# Exploring a minibinder interface on DgyrCDS12192

The surface we are looking at spans one face of a helix, the strands beside it and the loops that follow them. It belongs to DgyrCDS12192, a protein from Eumetazoa, and an 87-residue minibinder covers it with its third and fourth helices.

The target sequence, possibly a single domain: MADSITVYYTSVSSDMQLKHKQTYILNILESKKIDFTVVDIAVEPEAKEKMREILENPKAIPPQLCKGDVYLGDYEAFYDAVENSELNTFLRL

The starting binder: GISEKEYEKLVDEIAKGGMAKLFIVGVLYDVAKQHSPVIAILIKIFRKNVKKMSEEFIREFFRSNREEFIAFYEANKDEIERRRAAQ

Predicted starting complex, target first:
Amino acid sequence: MADSITVYYTSVSSDMQLKHKQTYILNILESKKIDFTVVDIAVEPEAKEKMREILENPKAIPPQLCKGDVYLGDYEAFYDAVENSELNTFLRL
Amino acid sequence: GISEKEYEKLVDEIAKGGMAKLFIVGVLYDVAKQHSPVIAILIKIFRKNVKKMSEEFIREFFRSNREEFIAFYEANKDEIERRRAAQ
Repeated sequence: MADSITVYYTSVSSDMQLKHKQTYILNILESKKIDFTVVDIAVEPEAKEKMREILENPKAIPPQLCKGDVYLGDYEAFYDAVENSELNTFLRL
Repeated sequence: GISEKEYEKLVDEIAKGGMAKLFIVGVLYDVAKQHSPVIAILIKIFRKNVKKMSEEFIREFFRSNREEFIAFYEANKDEIERRRAAQ
């Protein structure tokens, strides 16, 4: 059974770097027609705790990519995968 | 053009709710699906959760994404206004 890709996201932030990282990820996933779900921790407080549990990192912040309960990586890892033409491997597609 | 005052009026209409909220958000979503994936995702998040959002949170949601929404509106102004005028 294939788990779906989840992008943990925040719709409320004053951090411009965070917002740019989130936008980059969503734009790439959409342009490549990759199925994903967005989970917004600003509107779902329990989702923030779940994200941090999956990552085993109590200080984790969006954006983060997961596939089911498996951590895939953050923006830096996603960006590197795109630049090296490794995105499908990174996303376990 | 679309001023910050005009944006704030739009946000006020959305935050107060009612049929105006459904109409304008629907128009924005229809255009965004064709032209701006990020805006479409933001509107989808909003529509899914709006009944749980306070008026203050709705204002914060749109304030946090003001530059993105204004840029989207300016880039698609003719189509958005055409659709608004049709209904």

Every structure and effect here is computed, by comparing predicted interfaces, and none is measured.

At the start, the binder's third helix lays I41, L42 and I45 against a patch that includes target Y9, L26 and V38. Its fourth helix meets the target's S11–V12 loop and K19. Each variant is compared with the best design so far, which we call the template.

## D30E + L42P

With D30E + L42P, the modelled interface deteriorates. Binder position 30, in the second helix, has no stable contact either way. L42 rests against target Y9, which proline only grazes, although binder I45 picks up target V38. Proline also lacks the amide hydrogen for helical hydrogen bonding, so it is a plausible cause, but the pair cannot be separated.

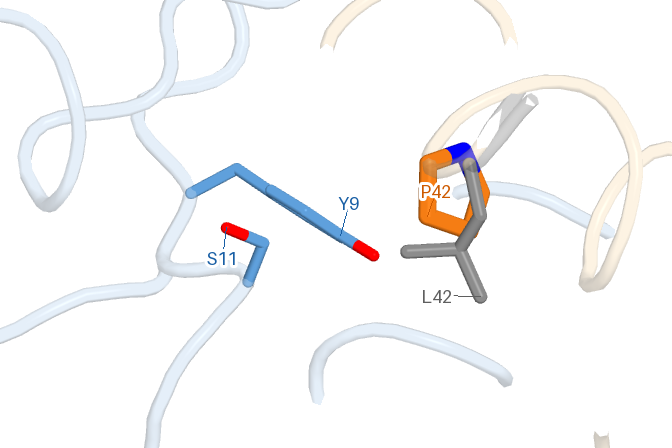
L42P near target Y9 and S11, with the old side chain gray, the new one orange and the target's residues blue. Here and below, any dashes link polar atoms that lie close in one sampled model; the discussion ignores those that don't recur across predictions.

## I41S + L42S + F61T + S64Q

I41S + L42S + F61T + S64Q comes out far behind in the prediction, with no reliable placement of the binder. In the template, I41 touches target L26, F36 and V38, L42 touches Y9, F61 touches S11, and the backbone of S64 hydrogen-bonds to K19. Trading three hydrophobic side chains for small polar ones probably leaves too little to bury.

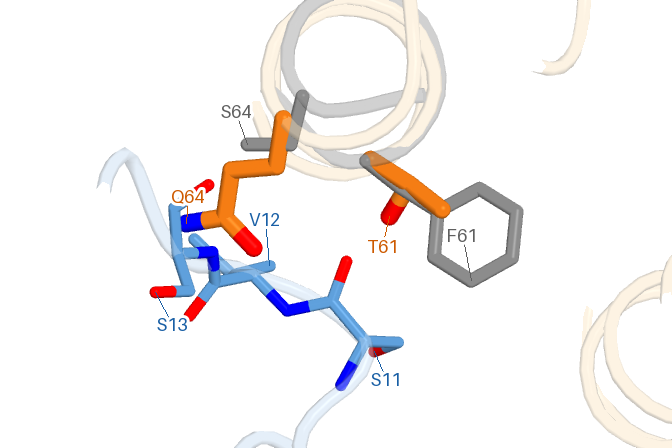
S64Q and F61T near target S11, V12 and S13, with the variant laid onto the earlier design's pose.

## N49V + N65H

N49V + N65H badly underperforms in silico, and the docking becomes uncertain. Binder N49 normally lies against target V43, while N65 hydrogen-bonds to the backbone of target S11. A backbone partner offers little flexibility, so histidine may not reproduce the asparagine's geometry. The valine could contribute too.

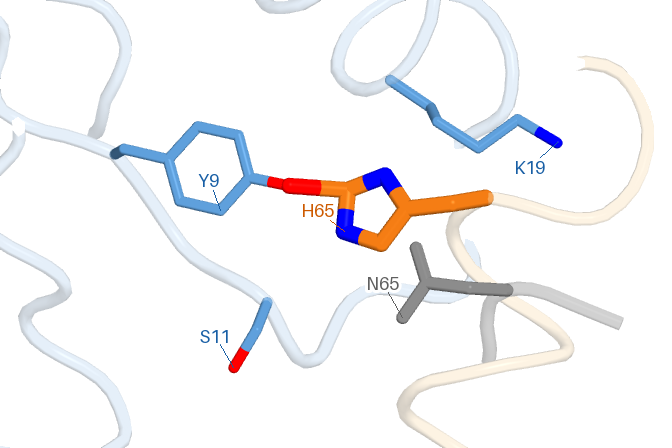
N65H with target Y9, S11 and K19.

## N65A + E67K

N65A + E67K is predicted to be very harmful, again leaving no dependable pose. Binder E67 only brushes target M16, whereas alanine at 65 cannot form the side-chain bond to target S11. That missing bond is the likelier explanation.

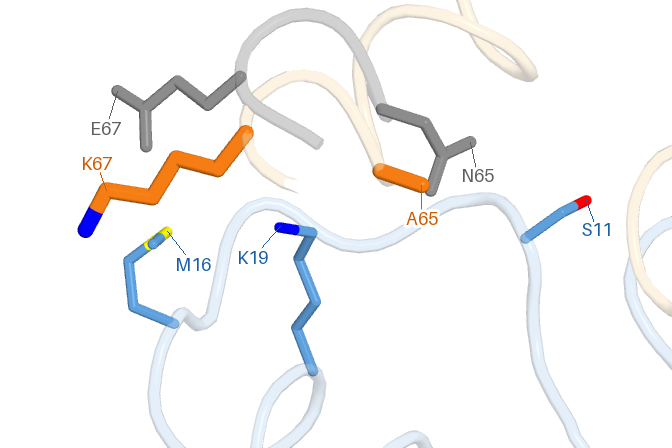
N65A and E67K with target S11, M16 and K19.

## V38F + I41F + E67A

Under V38F + I41F + E67A, the modelled interface deteriorates sharply and has no settled arrangement. Binder V38 skims target T23, L26 and N27, and I41, a helical turn away, already fits against L26. Two aromatic rings may crowd this spot. E67A alters only a marginal contact with target M16.

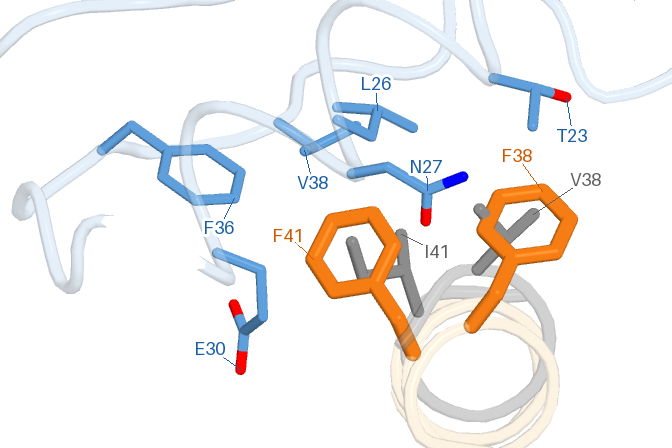
I41F and V38F with target T23, L26, N27, E30, F36 and V38.

## V38I + S64F + E67D + E68L

V38I + S64F + E67D + E68L falls well behind in the prediction, which cannot place it with confidence. Binder positions 38 and 67 are peripheral, but S64 and E68 both engage target K19. Leucine cannot keep the salt bridge of E68, and phenylalanine adds bulk nearby, so I suspect those two.

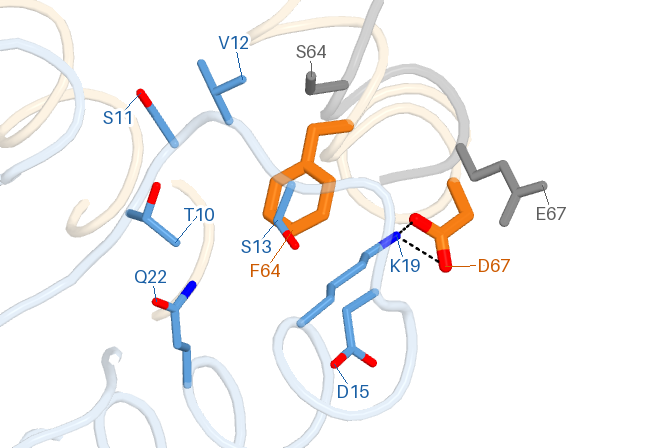
S64F and E67D with target T10, S11, V12, S13, D15, K19 and Q22.

## Q34E + F61M

With Q34E + F61M, the modelled interface improves. Binder position 34, in the second helix, makes no lasting contact as either residue. M61 keeps the contact with target S11, and binder L42 now reaches S11 too. Flexible methionine may settle against this loop more easily than a rigid ring, though it is not tested alone. Both mutations enter the template.

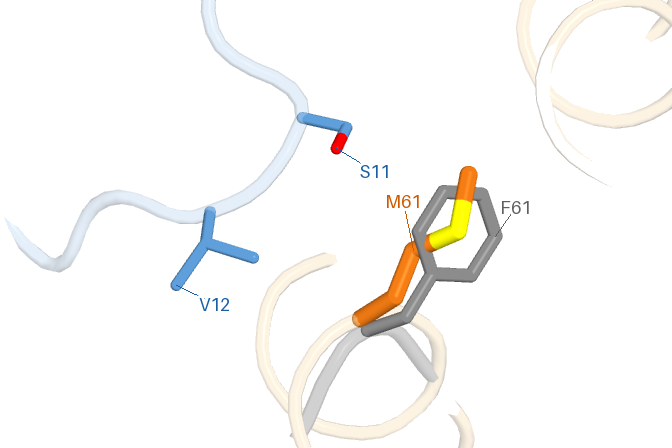
F61M beside target S11 and V12.

## L42P + F57L + E67K

L42P + F57L + E67K outperforms the template in silico. Locally, contacts shrink: P42 loses target S11 and only grazes Y9, L57 keeps V43 but gives up V12 and A42, and K67 leaves M16.

The third helix also changes partners. Binder K44 gains a salt bridge with target E30, K52 meets V43, and I41 reaches N27. Meanwhile binder P37, V38 and I41 let go of target E30, T23 and F36, respectively. The gain may come from this reseating. Notice that L42P, earlier part of a losing pair, is at least tolerated in this company. All three mutations carry forward.

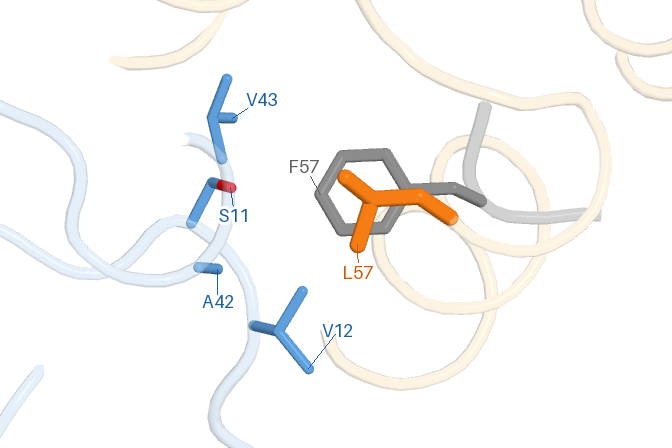
F57L with target S11, V12, A42 and V43.

## P42I + I45A + L57Q + M61F

P42I + I45A + L57Q + M61F is predicted to do considerable harm, and no trustworthy pose emerges. Alanine shortens the side chain spanning target Y9 and V38, and glutamine puts a polar group where leucine meets V43. These seem likelier causes than restoring bulk at binder positions 42 and 61, near target Y9 and S11.

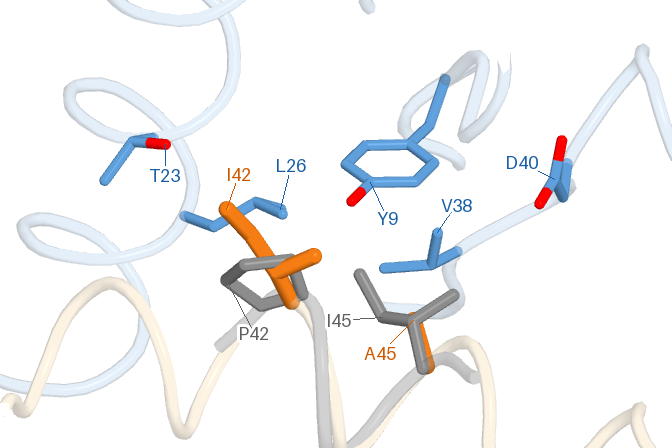
I45A and P42I with target Y9, T23, L26, V38 and D40, the variant laid onto the earlier design's pose.

## I41V + E60Y + E68Q

I41V + E60Y + E68Q comes out behind in the prediction. V41 keeps target L26 and trades N27 for T23, while Y60 still touches V12. Q68 meets target M16 but swaps the K19 salt bridge for a hydrogen bond. Binder S64 also loses a bond to the backbone of target S13. The weakened polar network may explain the decline.

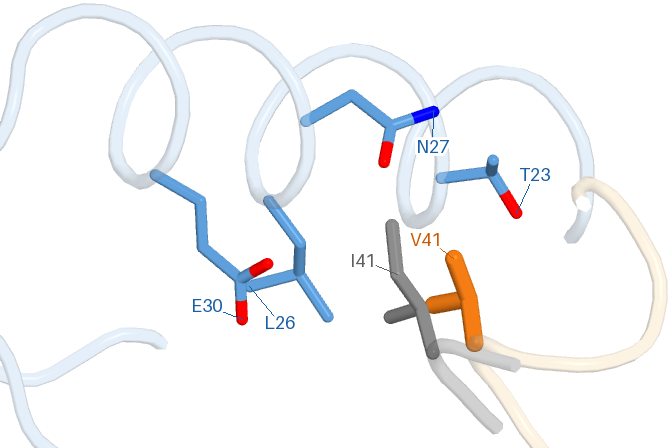
I41V with target T23, L26, N27 and E30.

## V38I + E68R

V38I + E68R strongly underperforms in silico, with the binder's position unresolved. Binder V38 has no regular partner in this template. Arginine at 68, however, puts a positive charge where glutamate pairs with target K19, making repulsion a natural inference.

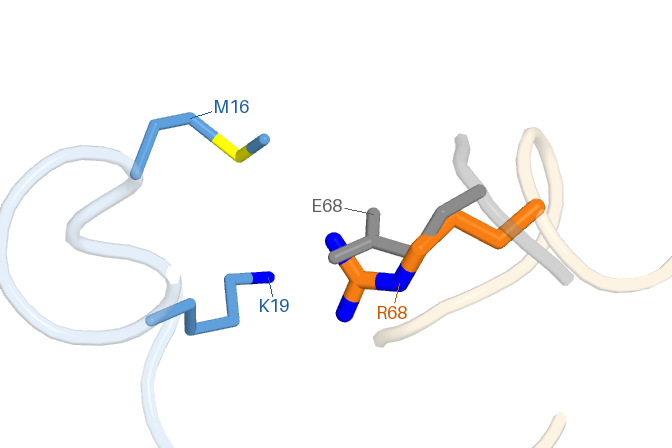
E68R near target M16 and K19, with the variant laid onto the earlier design's pose.

## I45M + E60D + N65E

The modelled interface deteriorates greatly with I45M + E60D + N65E. M45 keeps target Y9 and V38 and adds L26, and D60 stays on V12. But N65, which in this template hydrogen-bonds to both target K19 and the S11 backbone, becomes a glutamate that merely leans on K19. Binder E68 loses its salt bridge as well. S64 gains a bond to the S11 backbone, apparently without making up the difference.

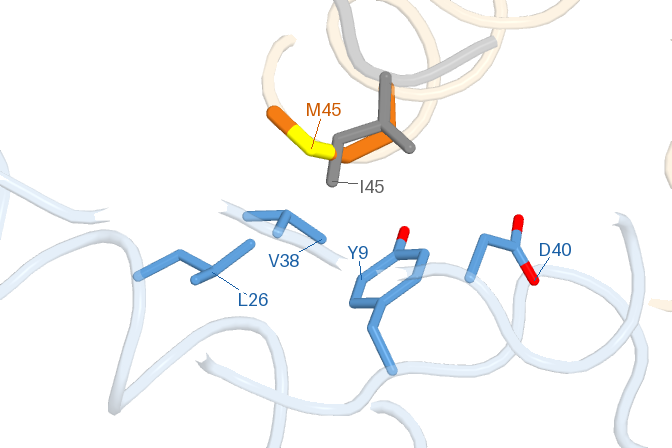
I45M with target Y9, L26, V38 and D40.

## I45T + N49L

I45T + N49L lands far behind in the prediction and yields no convincing complex. Threonine offers less nonpolar surface to target Y9 and V38. Leucine might seem a good partner for target V43, yet either it does not suit this position or it cannot offset the threonine.

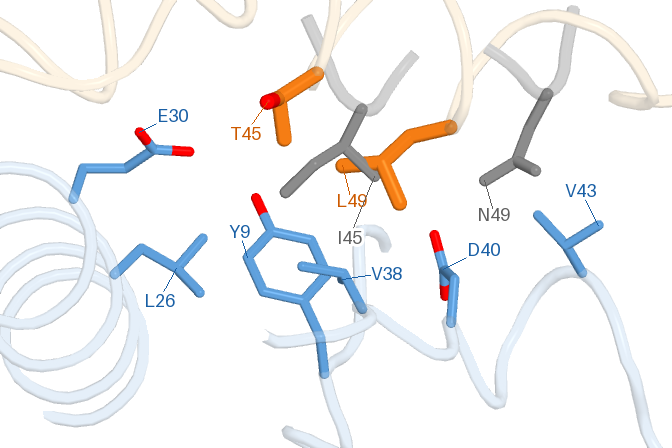
N49L and I45T with target Y9, L26, E30, V38, D40 and V43.

## I41V + K44A + N65S + E68D

I41V + K44A + N65S + E68D is predicted to be highly harmful. V41 again sits against target T23 and L26, while A44 gives up the E30 salt bridge. S65 holds target K19 but misses the S11 backbone, and S64 loses its S13 bond. D68 turns from K19 to target M16 and a hydrogen bond with H20, suggesting that length matters alongside charge.

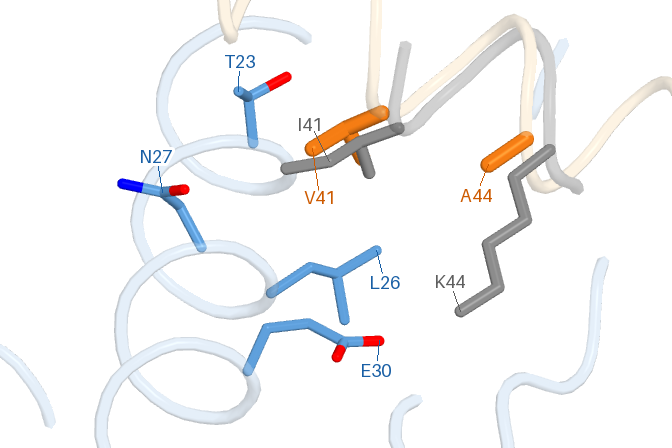
I41V and K44A with target T23, L26, N27 and E30.

## G26E + I41V + K51D + I70F

G26E + I41V + K51D + I70F comes out ahead in the prediction. V41 makes the familiar trade of target N27 for T23, keeping L26, this time with the polar contacts intact. Binder positions 26, 51 and 70, in the second, third and fourth helices, have no persistent target contacts before or after. They might affect the fold or overall charge, so valine cannot take sole credit. All four join the template.

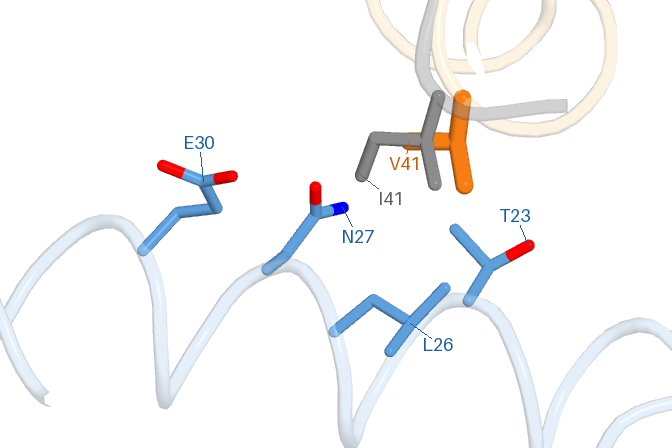
I41V with target T23, L26, N27 and E30.

## V41I + K44Q + M61Q + N65S

V41I + K44Q + M61Q + N65S underperforms by a wide margin in silico. I41 returns to target L26 and N27, and Q61 still touches S11. Neutral Q44 hardly reaches target E30, and S65 keeps K19 but loses the S11 backbone bond. Those two polar losses are the leading suspects.

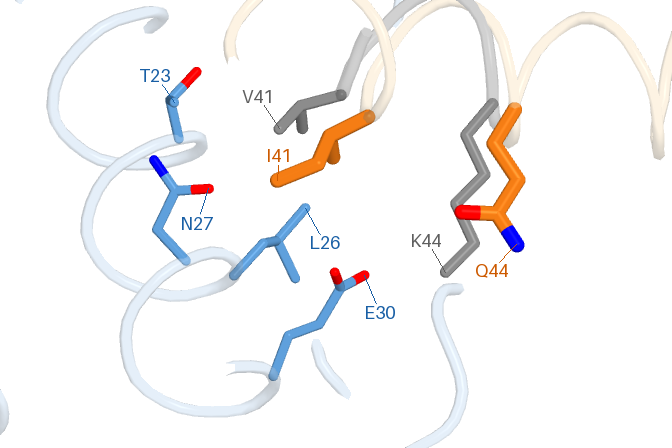
V41I and K44Q with target T23, L26, N27 and E30.

## What this target wants from a binder

The best design overall carries G26E + Q34E + I41V + L42P + K51D + F57L + F61M + E67K + I70F. Its predicted interface is confident and far better than the starting one.

Its sequence: GISEKEYEKLVDEIAKGGMAKLFIVEVLYDVAKEHSPVIAVPIKIFRKNVDKMSEELIREMFRSNRKEFFAFYEANKDEIERRRAAQ

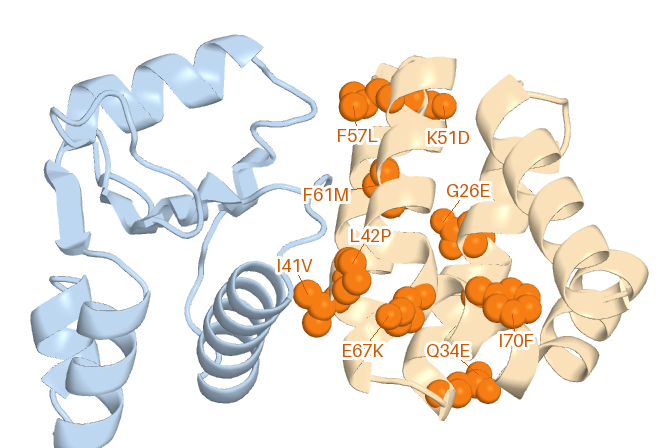
The whole final complex, with the target pale blue, the binder pale orange and the side chains that differ from the start as orange spheres.

Because the mutations always come in groups, these lessons are inferences. The predictions favor medium-sized hydrophobic side chains: binder V41 against target T23 and L26, I45 against Y9 and V38, L57 against A42 and V43, and M61 against S11. Binder N49, K52 and M53 gather around target V43, and E60 lies against V12.

They also favor precise polar partners. Binder K44 and K52 pair with target E30 and E44. Around target K19, they prefer a small S64 that also bonds to the S13 backbone, an N65 that bridges K19 and the S11 backbone, and the full-length acidic side chain of E68. Every variant that replaces binder K44, I45, N49, S64, N65 or E68 falls behind.

The predictions argue against paired aromatic rings at binder positions 38 and 41, small or polar replacements in the hydrophobic patch, a positive charge facing target K19, and any gain in packing that costs the polar network around that lysine.